The target is an EthD family reductase from Cobetia crustatorum.

Target sequence: MIKVNVLYPNGPQATFDFDYYRNTHLPLVAELLGDALQDKHVEMGLDASPGGEKAPYIAIGSLYFATVEAFHASLGPHAEQLMADVINFTNTQPSFQVSELL

Starting nanobody binder, numbered sequentially along the chain: QVQLVESGGGSVQAGGSLRLSCAASGSTSYIYFYGWFRQAPGKEREGVAALSTKDGSTYYANSVKGRFTVSLDNAKNTVYLQMNSLKPEDTALYYCAAGPFFAINILSSAAYLYWGQGTQVTVSA

Folding the sequences together gives this model.
Amino acid sequence: MIKVNVLYPNGPQATFDFDYYRNTHLPLVAELLGDALQDKHVEMGLDASPGGEKAPYIAIGSLYFATVEAFHASLGPHAEQLMADVINFTNTQPSFQVSELL
Amino acid sequence: QVQLVESGGGSVQAGGSLRLSCAASGSTSYIYFYGWFRQAPGKEREGVAALSTKDGSTYYANSVKGRFTVSLDNAKNTVYLQMNSLKPEDTALYYCAAGPFFAINILSSAAYLYWGQGTQVTVSA
């Protein structure tokens, strides 16, 4: 099983619409990727305490697939549409990491 | 979607040079990275070089650093791999790849969604 982390960097100007992501973006991801997507969630960054340090990521999206091949095959046809939706919930530029669950 | 077509492969003697081309077509505005990968018989595909379309940064595997150069011609939407000082161990099928995300490990094949069919490079001793 593999995990795709979508990391939305925090910053003084960073914004993230969690209601849109949860209610519109993630359902769209699930609709387009179908059965290849085994699970999904989003995490909201919490500022560190004490000291008031901000979380390094305002949000982290997590997507789960059986294999890298399933991830590529399901996402490839829809990547343009899904990337175009990003401006509707954040002004950040996400990065991503593909990892194997041990 | 993006279509990728490699060309420029062939046979060369050790110490020689080749220049590979990758013509990208289709909707490329969402592509952040182009990469070159290679696969020798019986081996896993490995990342060779990558280039960011956002700032032009380049990345190389240690085995090719100083010998290979990746570049992008935006006007032609074509990625190049200049391969100098070629060795027999550079013999492989070379693939062009494209991905829409900034990846933490940009030389990992997992970061790339679109792939060409490959062009053969053969380096004789």

All structures and outcomes here are computed, with each verdict resting on a predicted interface and none on an assay.

Predicted affinity for the target after the first edit, A111Q, is greatly improved. In the binder's CDR3, Ala111 only grazes Phe96 on a strand of the target. Glutamine reaches further, brushing target Gln97 and Val98 as well, and binder Leu113 comes to rest against Phe71 in a target helix. The longer side chain may help seat the loop between strand and helix, although such light contacts hardly explain so large a gain. This variant becomes the running best.

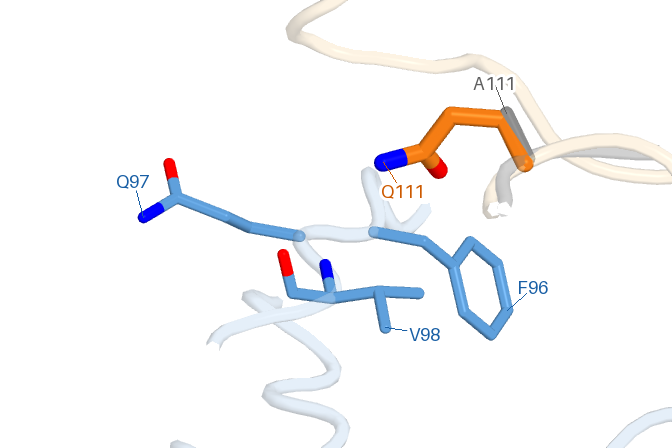
A111Q beside target Phe96, Gln97 and Val98, with the old side chain in gray, the new one in orange and the target's residues in blue. Here and below, any dashes link polar atoms that lie close in one sampled model; a bond that most other predictions lack is treated as absent in the text.

If you make F101Y/Q111L in this binder, predicted binding goes down sharply. Phe101 in CDR3 lies against a hydrophobic cluster formed by target Phe71, Leu75 and Phe96. Tyrosine keeps the latter two but trades Phe71 for Met83. Binder Leu111 settles on target Phe96, while binder Leu113 also loses Phe71. A hydroxyl may be unwelcome in such nonpolar surroundings, but this step cannot separate the edits, and neither is kept.

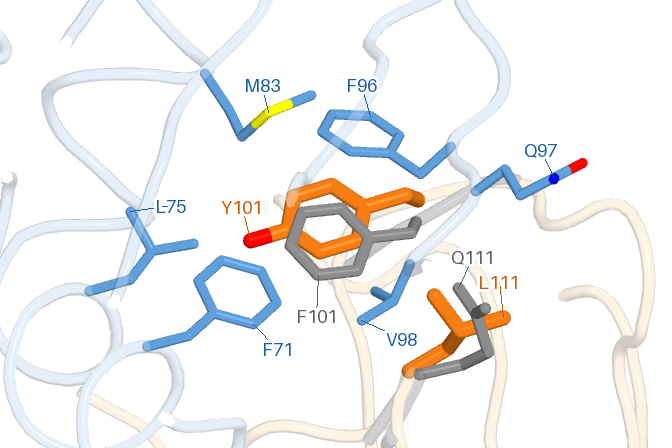
F101Y/Q111L with target Phe71, Leu75, Met83 and Phe96 to Val98.

The F102M/L113S variant is predicted to bind the target much worse, and its position on the target becomes uncertain. In the running best, binder Phe102 leans on target Ser95 and forms a backbone-to-backbone hydrogen bond with Phe96, while binder Leu113 covers target Phe71, His72 and Leu75. Serine is too short and polar to offer that cover, a plausible cause of the loss, though methionine may contribute. The pair is dropped.

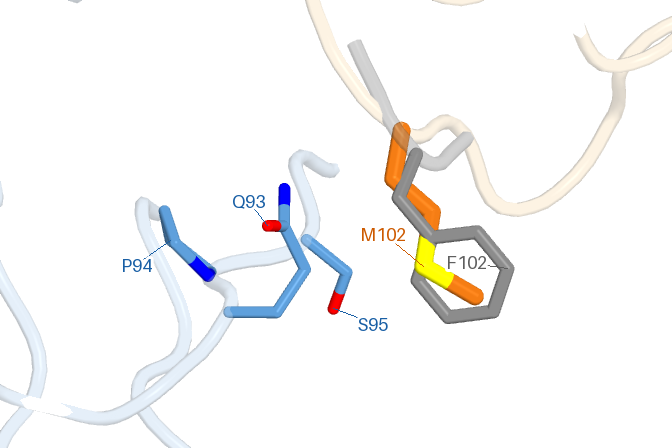
F102M near target Gln93, Pro94 and Ser95.

For A110S, the computed effect on binding is strongly unfavorable. Ala110 in CDR3 nestles against target Val68 and Val98, and its backbone hydrogen-bonds to target His72. The serine variant has no reliable modelled arrangement, so there are no new contacts to compare. A hydroxyl between valines could give up water without finding a partner in return. Alanine stays.

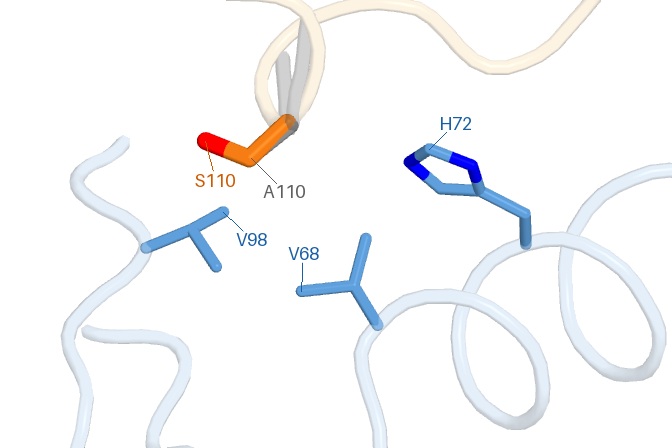
A110S, laid onto the earlier design's pose, with target Val68, His72 and Val98.

With A110W in place, the binder is expected to hold the target far more loosely, and again it cannot be placed with confidence. Tryptophan is largely nonpolar, but it puts a bulky double ring where a methyl group already reaches target Val68 and Val98. Crowding is a reasonable inference, and the edit is set aside.

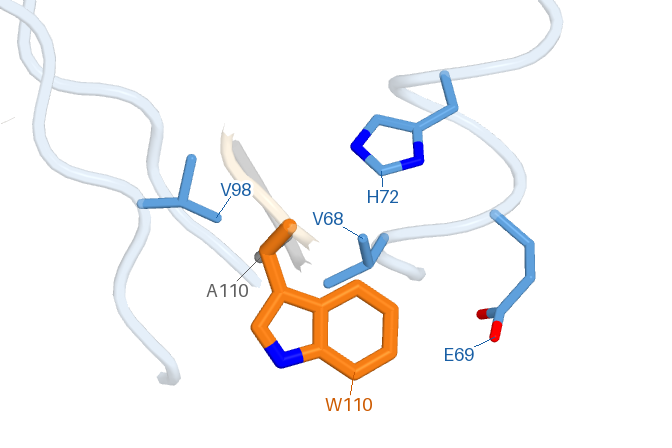
A110W among target Val68, Glu69, His72 and Val98.

Following Y114N, predicted affinity decreases steeply relative to the running best. Tyr114 in CDR3 lies over target Gly76 and hydrogen-bonds to its backbone. Glycine has no side chain, so it leaves the helix backbone open to a flat ring. Asparagine can form hydrogen bonds but probably lacks the reach and surface for this role, and the variant finds no dependable docking position. Tyrosine is retained.

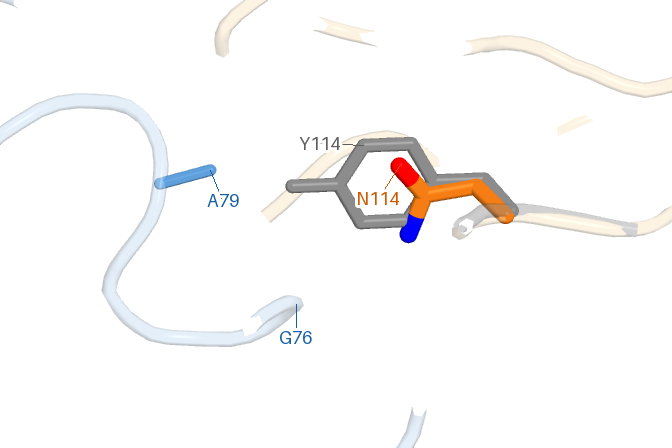
Y114N next to target Gly76 and Ala79.

Computed affinity after S27Y/S109R is greatly reduced. Ser27 in CDR1 hydrogen-bonds to target Glu80, and Ser109 in CDR3 just skims target His72. Both edits put a large side chain in place of a small one at the interface, and either could obstruct the approach. With the modelled complex now unreliable, the cause cannot be assigned, and both serines remain.

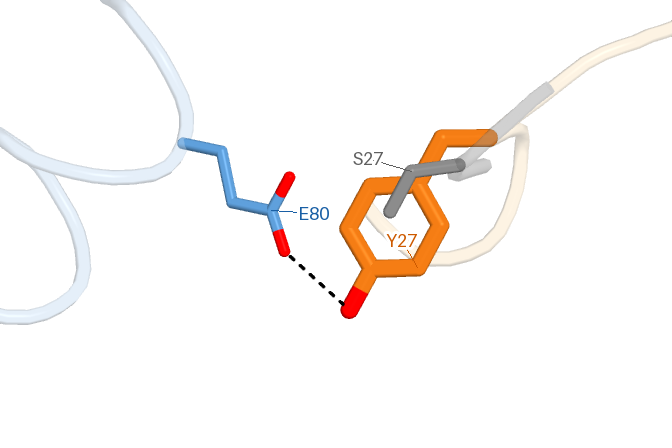
S27Y beside target Glu80.

Make F102K/Q111L, and predicted binding goes up markedly. Binder Lys102 gives up the phenylalanine's contact with target Ser95 but keeps the backbone hydrogen bond to Phe96. Binder Leu111 rests against that same Phe96, a natural partner for an aliphatic side chain, where glutamine only brushed the strand. Meanwhile binder Ile104 loses its backbone bond to target Phe96, and binder Leu113 loses target Phe71, so the contacts explain the gain only in part.

Neither edit can take sole credit. Since Q111L also appeared in the unfavorable pairing with F101Y, suspicion for that loss shifts toward the tyrosine. Both edits are carried forward in the new running best.

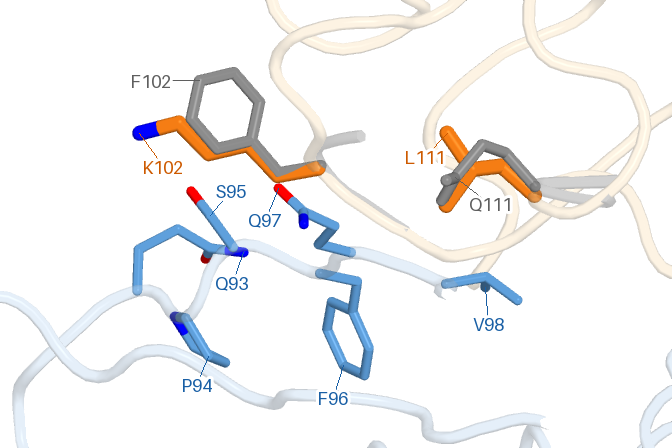
F102K/Q111L along target residues Gln93 to Val98.

The Y30N variant is modelled as binding the target much worse. Tyr30 in CDR1 spreads across target Ala79 and Glu80. Asparagine stays against Glu80 and adds a hydrogen bond to it, but loses Ala79. Binder Gln1 also leaves target Gly76 and Pro77, and binder Pro100 leaves Met83, although binder Phe101 and Ile104 pick up contacts. An exposed hydrogen bond seems a poor exchange for the ring's broad coverage of the helix, and the edit is not kept.

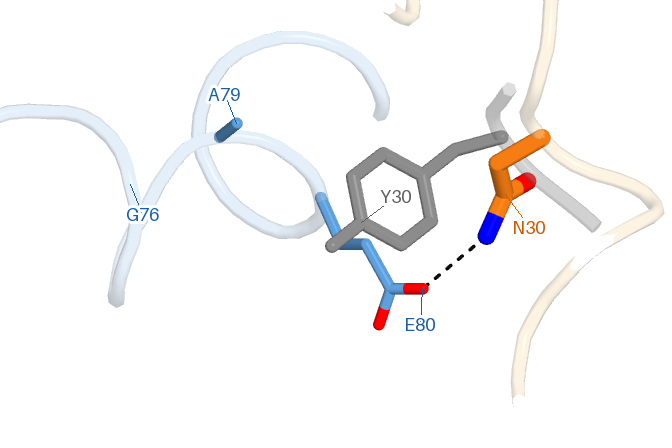
Y30N with target Gly76, Ala79 and Glu80.

For F101L, the predicted effect on binding is unfavorable. Binder Leu101 keeps target Phe96 and gains Met83, but no longer reaches Phe71 or Leu75. Binder Ile104 regains its backbone bond to the target strand, while binder Gln1 and Pro100 lose contacts. Both replacements tried at position 101 lose target Phe71, suggesting that the cluster suits a plain aromatic ring better than a smaller or more polar group. Phenylalanine stays.

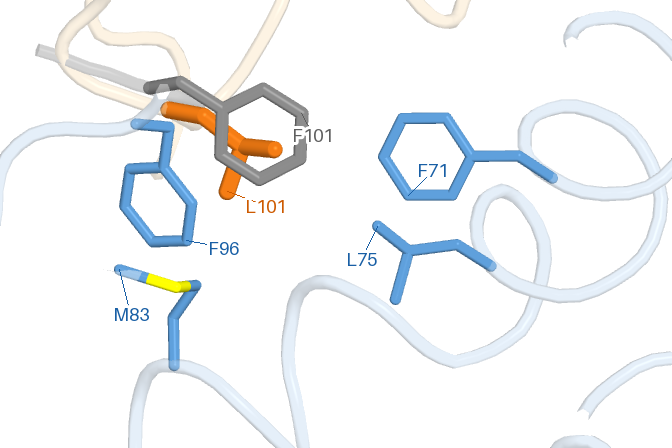
F101L with target Phe71, Leu75, Met83 and Phe96.

With Y32W in place, the binder is expected to bind about as before. Tyr32 in CDR1 makes only glancing contact with Gln93 in a target loop. The larger tryptophan lies against it more fully, while binder Pro100 slips off target Met83. Extra contact with a flexible polar side chain appears to be worth little here, and the running best is unchanged.

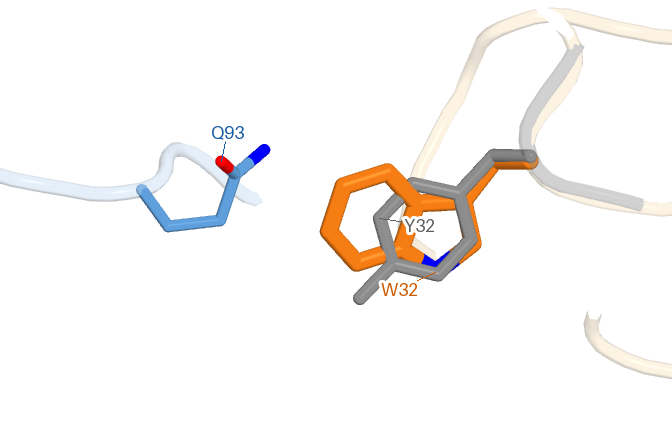
Y32W beside target Gln93.

Following A110D, computed affinity decreases relative to the running best. Binder Asp110 preserves the contacts with target Val68 and Val98 and the backbone bond to His72. However, binder Tyr112 loses its own bond to His72 and binder Pro100 loses target Met83, despite gains at binder Phe101 and Ile104. A charge beside the valines is probably costly. The contacts do not explain why aspartate is less disruptive than serine, which was tried on an earlier design. Alanine outperforms all three replacements and remains.

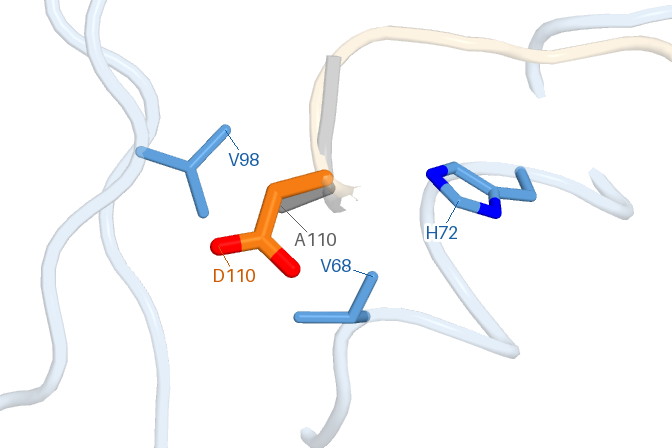
A110D with target Val68, His72 and Val98.

Predicted affinity after P100E/Y112L is heavily reduced, and no trustworthy arrangement of the complex emerges. In CDR3, Pro100 had been touching target Met83, and the backbone of Tyr112 had been bonded to target His72. Glutamate removes proline's rigidity and may bring negative charge near target Glu80, while leucine removes a ring that could support the loop. Either might be responsible, and both are discarded.

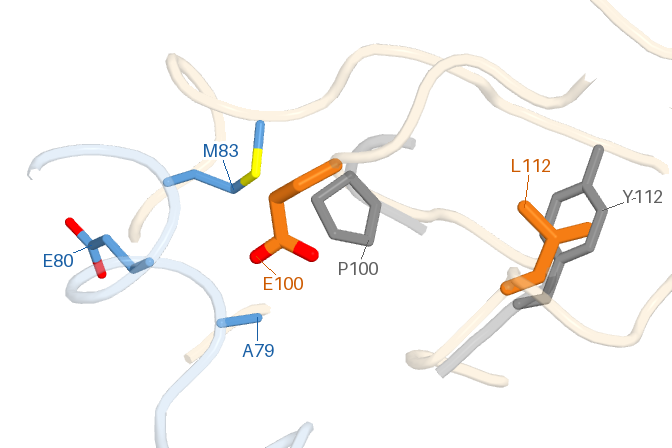
P100E/Y112L, with target Ala79, Glu80 and Met83.

If you make L113N, predicted binding falls a long way. Binder Leu113 sits against target His72 and Leu75, and with asparagine the binder's placement becomes doubtful. The side chains are similar in size, which points to polarity as the problem. This single edit also supports the idea that serine at this position hurt the earlier F102M/L113S variant. Leucine is kept.

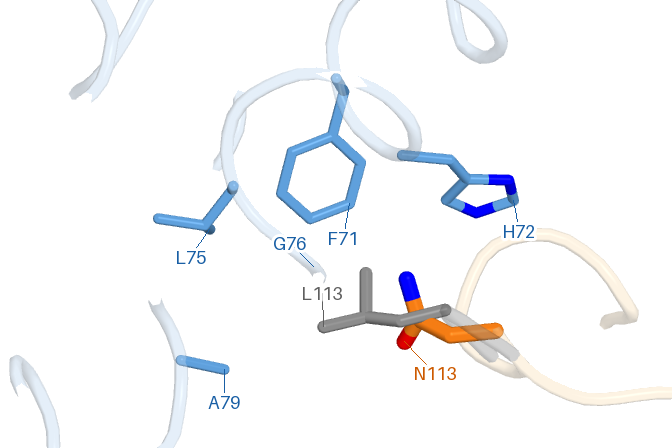
L113N with target Phe71, His72, Leu75, Gly76 and Ala79.

The K102T variant is predicted to bind the target about as well. Binder Thr102 keeps the backbone pairing with target Phe96 and adds a backbone hydrogen bond to Ser95. Binder Tyr32 and Phe101 also gain contact with target Gln93 and Met83, respectively. Lysine's length and charge therefore seem dispensable, and the position probably works mainly through its main chain. The running best retains lysine.

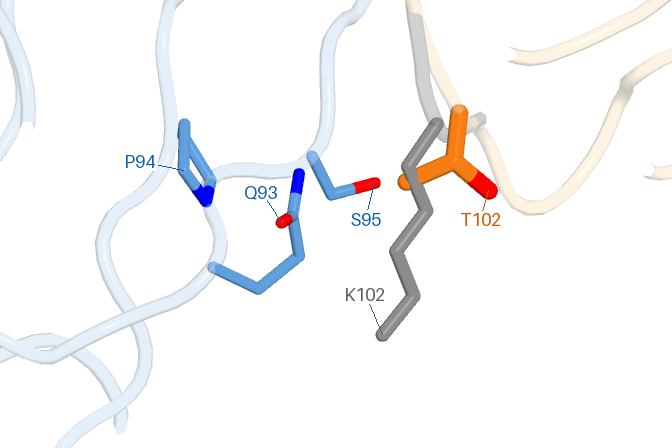
K102T near target Gln93, Pro94 and Ser95.

For S27K/Y114K, the computed effect on binding is strongly unfavorable. Binder Lys27 turns the hydrogen bond with target Glu80 into a salt bridge, but binder Lys114 finds no lasting contact where tyrosine held target Gly76. Binder Gln1 and Tyr30 also lose contacts in this region, while binder Phe101 and Ile104 gain some elsewhere. Given the Y114N result, loss of the tyrosine is a likely cause, though Lys27 is not tested alone. The salt bridge does not rescue the pair, and neither edit is kept.

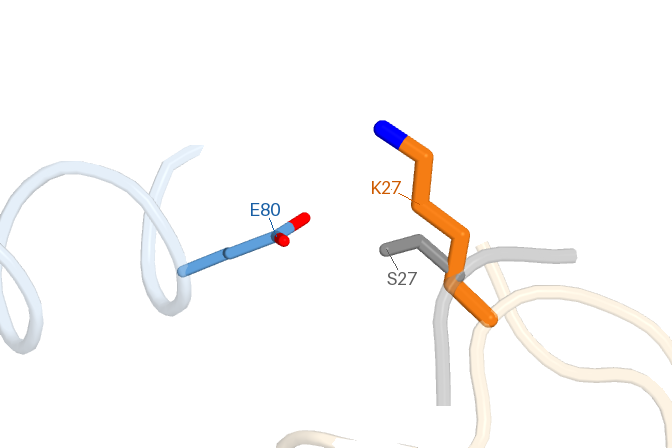
S27K beside target Glu80.

With Y112S in place, the binder is expected to hold the target much more loosely. The backbone hydrogen bond from binder Tyr112 to target His72 fades to a faint touch. Binder Pro100, Phe101 and Ala110 lose target Met83, Phe71 and Val68, respectively, although Phe101 picks up Met83 and binder Ile104 returns to the strand. Serine has the same backbone atoms, so the ring presumably helps shape CDR3, which would also fit the loss with P100E/Y112L. The edit is rejected.

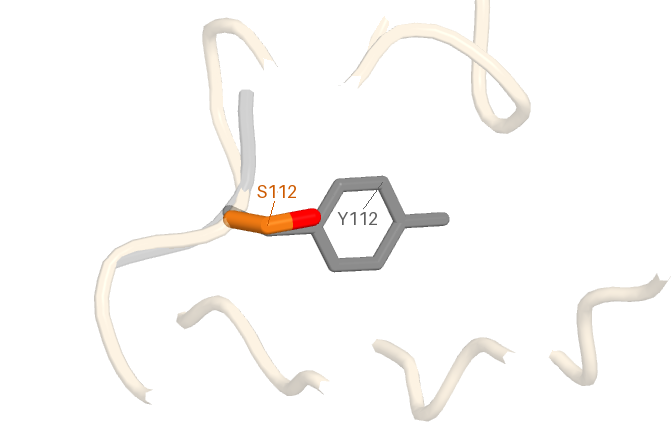
Y112S, with no target residue close enough to be drawn.

The best design overall is the one reached with F102K/Q111L. It differs from the start by F102K/A111L, is predicted to bind far better, and has a confidently modelled interface.

Final sequence: QVQLVESGGGSVQAGGSLRLSCAASGSTSYIYFYGWFRQAPGKEREGVAALSTKDGSTYYANSVKGRFTVSLDNAKNTVYLQMNSLKPEDTALYYCAAGPFKAINILSSALYLYWGQGTQVTVSA

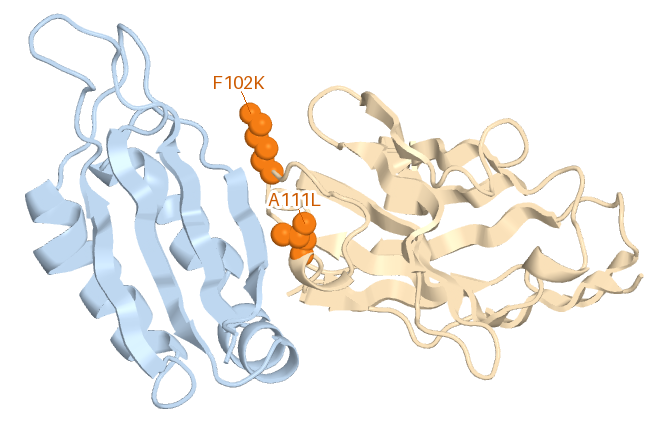
The whole final complex, with the target in pale blue, the binder in pale orange and the side chains that differ from the start as orange spheres.

The predictions favor a binder whose CDR3 covers the nonpolar surface between the target's helices and strand. That means phenylalanine at binder position 101 for target Phe71, Leu75 and Phe96, a small nonpolar alanine at 110 for Val68 and Val98, and leucine at 113 for His72 and Leu75. At binder position 111, glutamine is favored over alanine, and leucine against target Phe96 does well in combination with Lys102.

Backbone hydrogen bonds accompany this core, from binder position 102 to target Phe96 and from binder positions 110 and 112 to target His72. Position 102 accepts lysine or threonine, whereas 112 appears to need its tyrosine. Along the helical surface, the predictions favor keeping binder Tyr114 over target Gly76 and binder Tyr30 over Ala79 and Glu80. Binder Ser27, Pro100 and Ser109 are prudent to retain, though they were only changed in pairs, and position 32 takes either tyrosine or tryptophan.

The changes to avoid, by these predictions, are polar groups at the binder's hydrophobic anchors, bulk at position 110, and the exchange of a well-seated aromatic ring for a side chain that offers only a surface hydrogen bond or charge.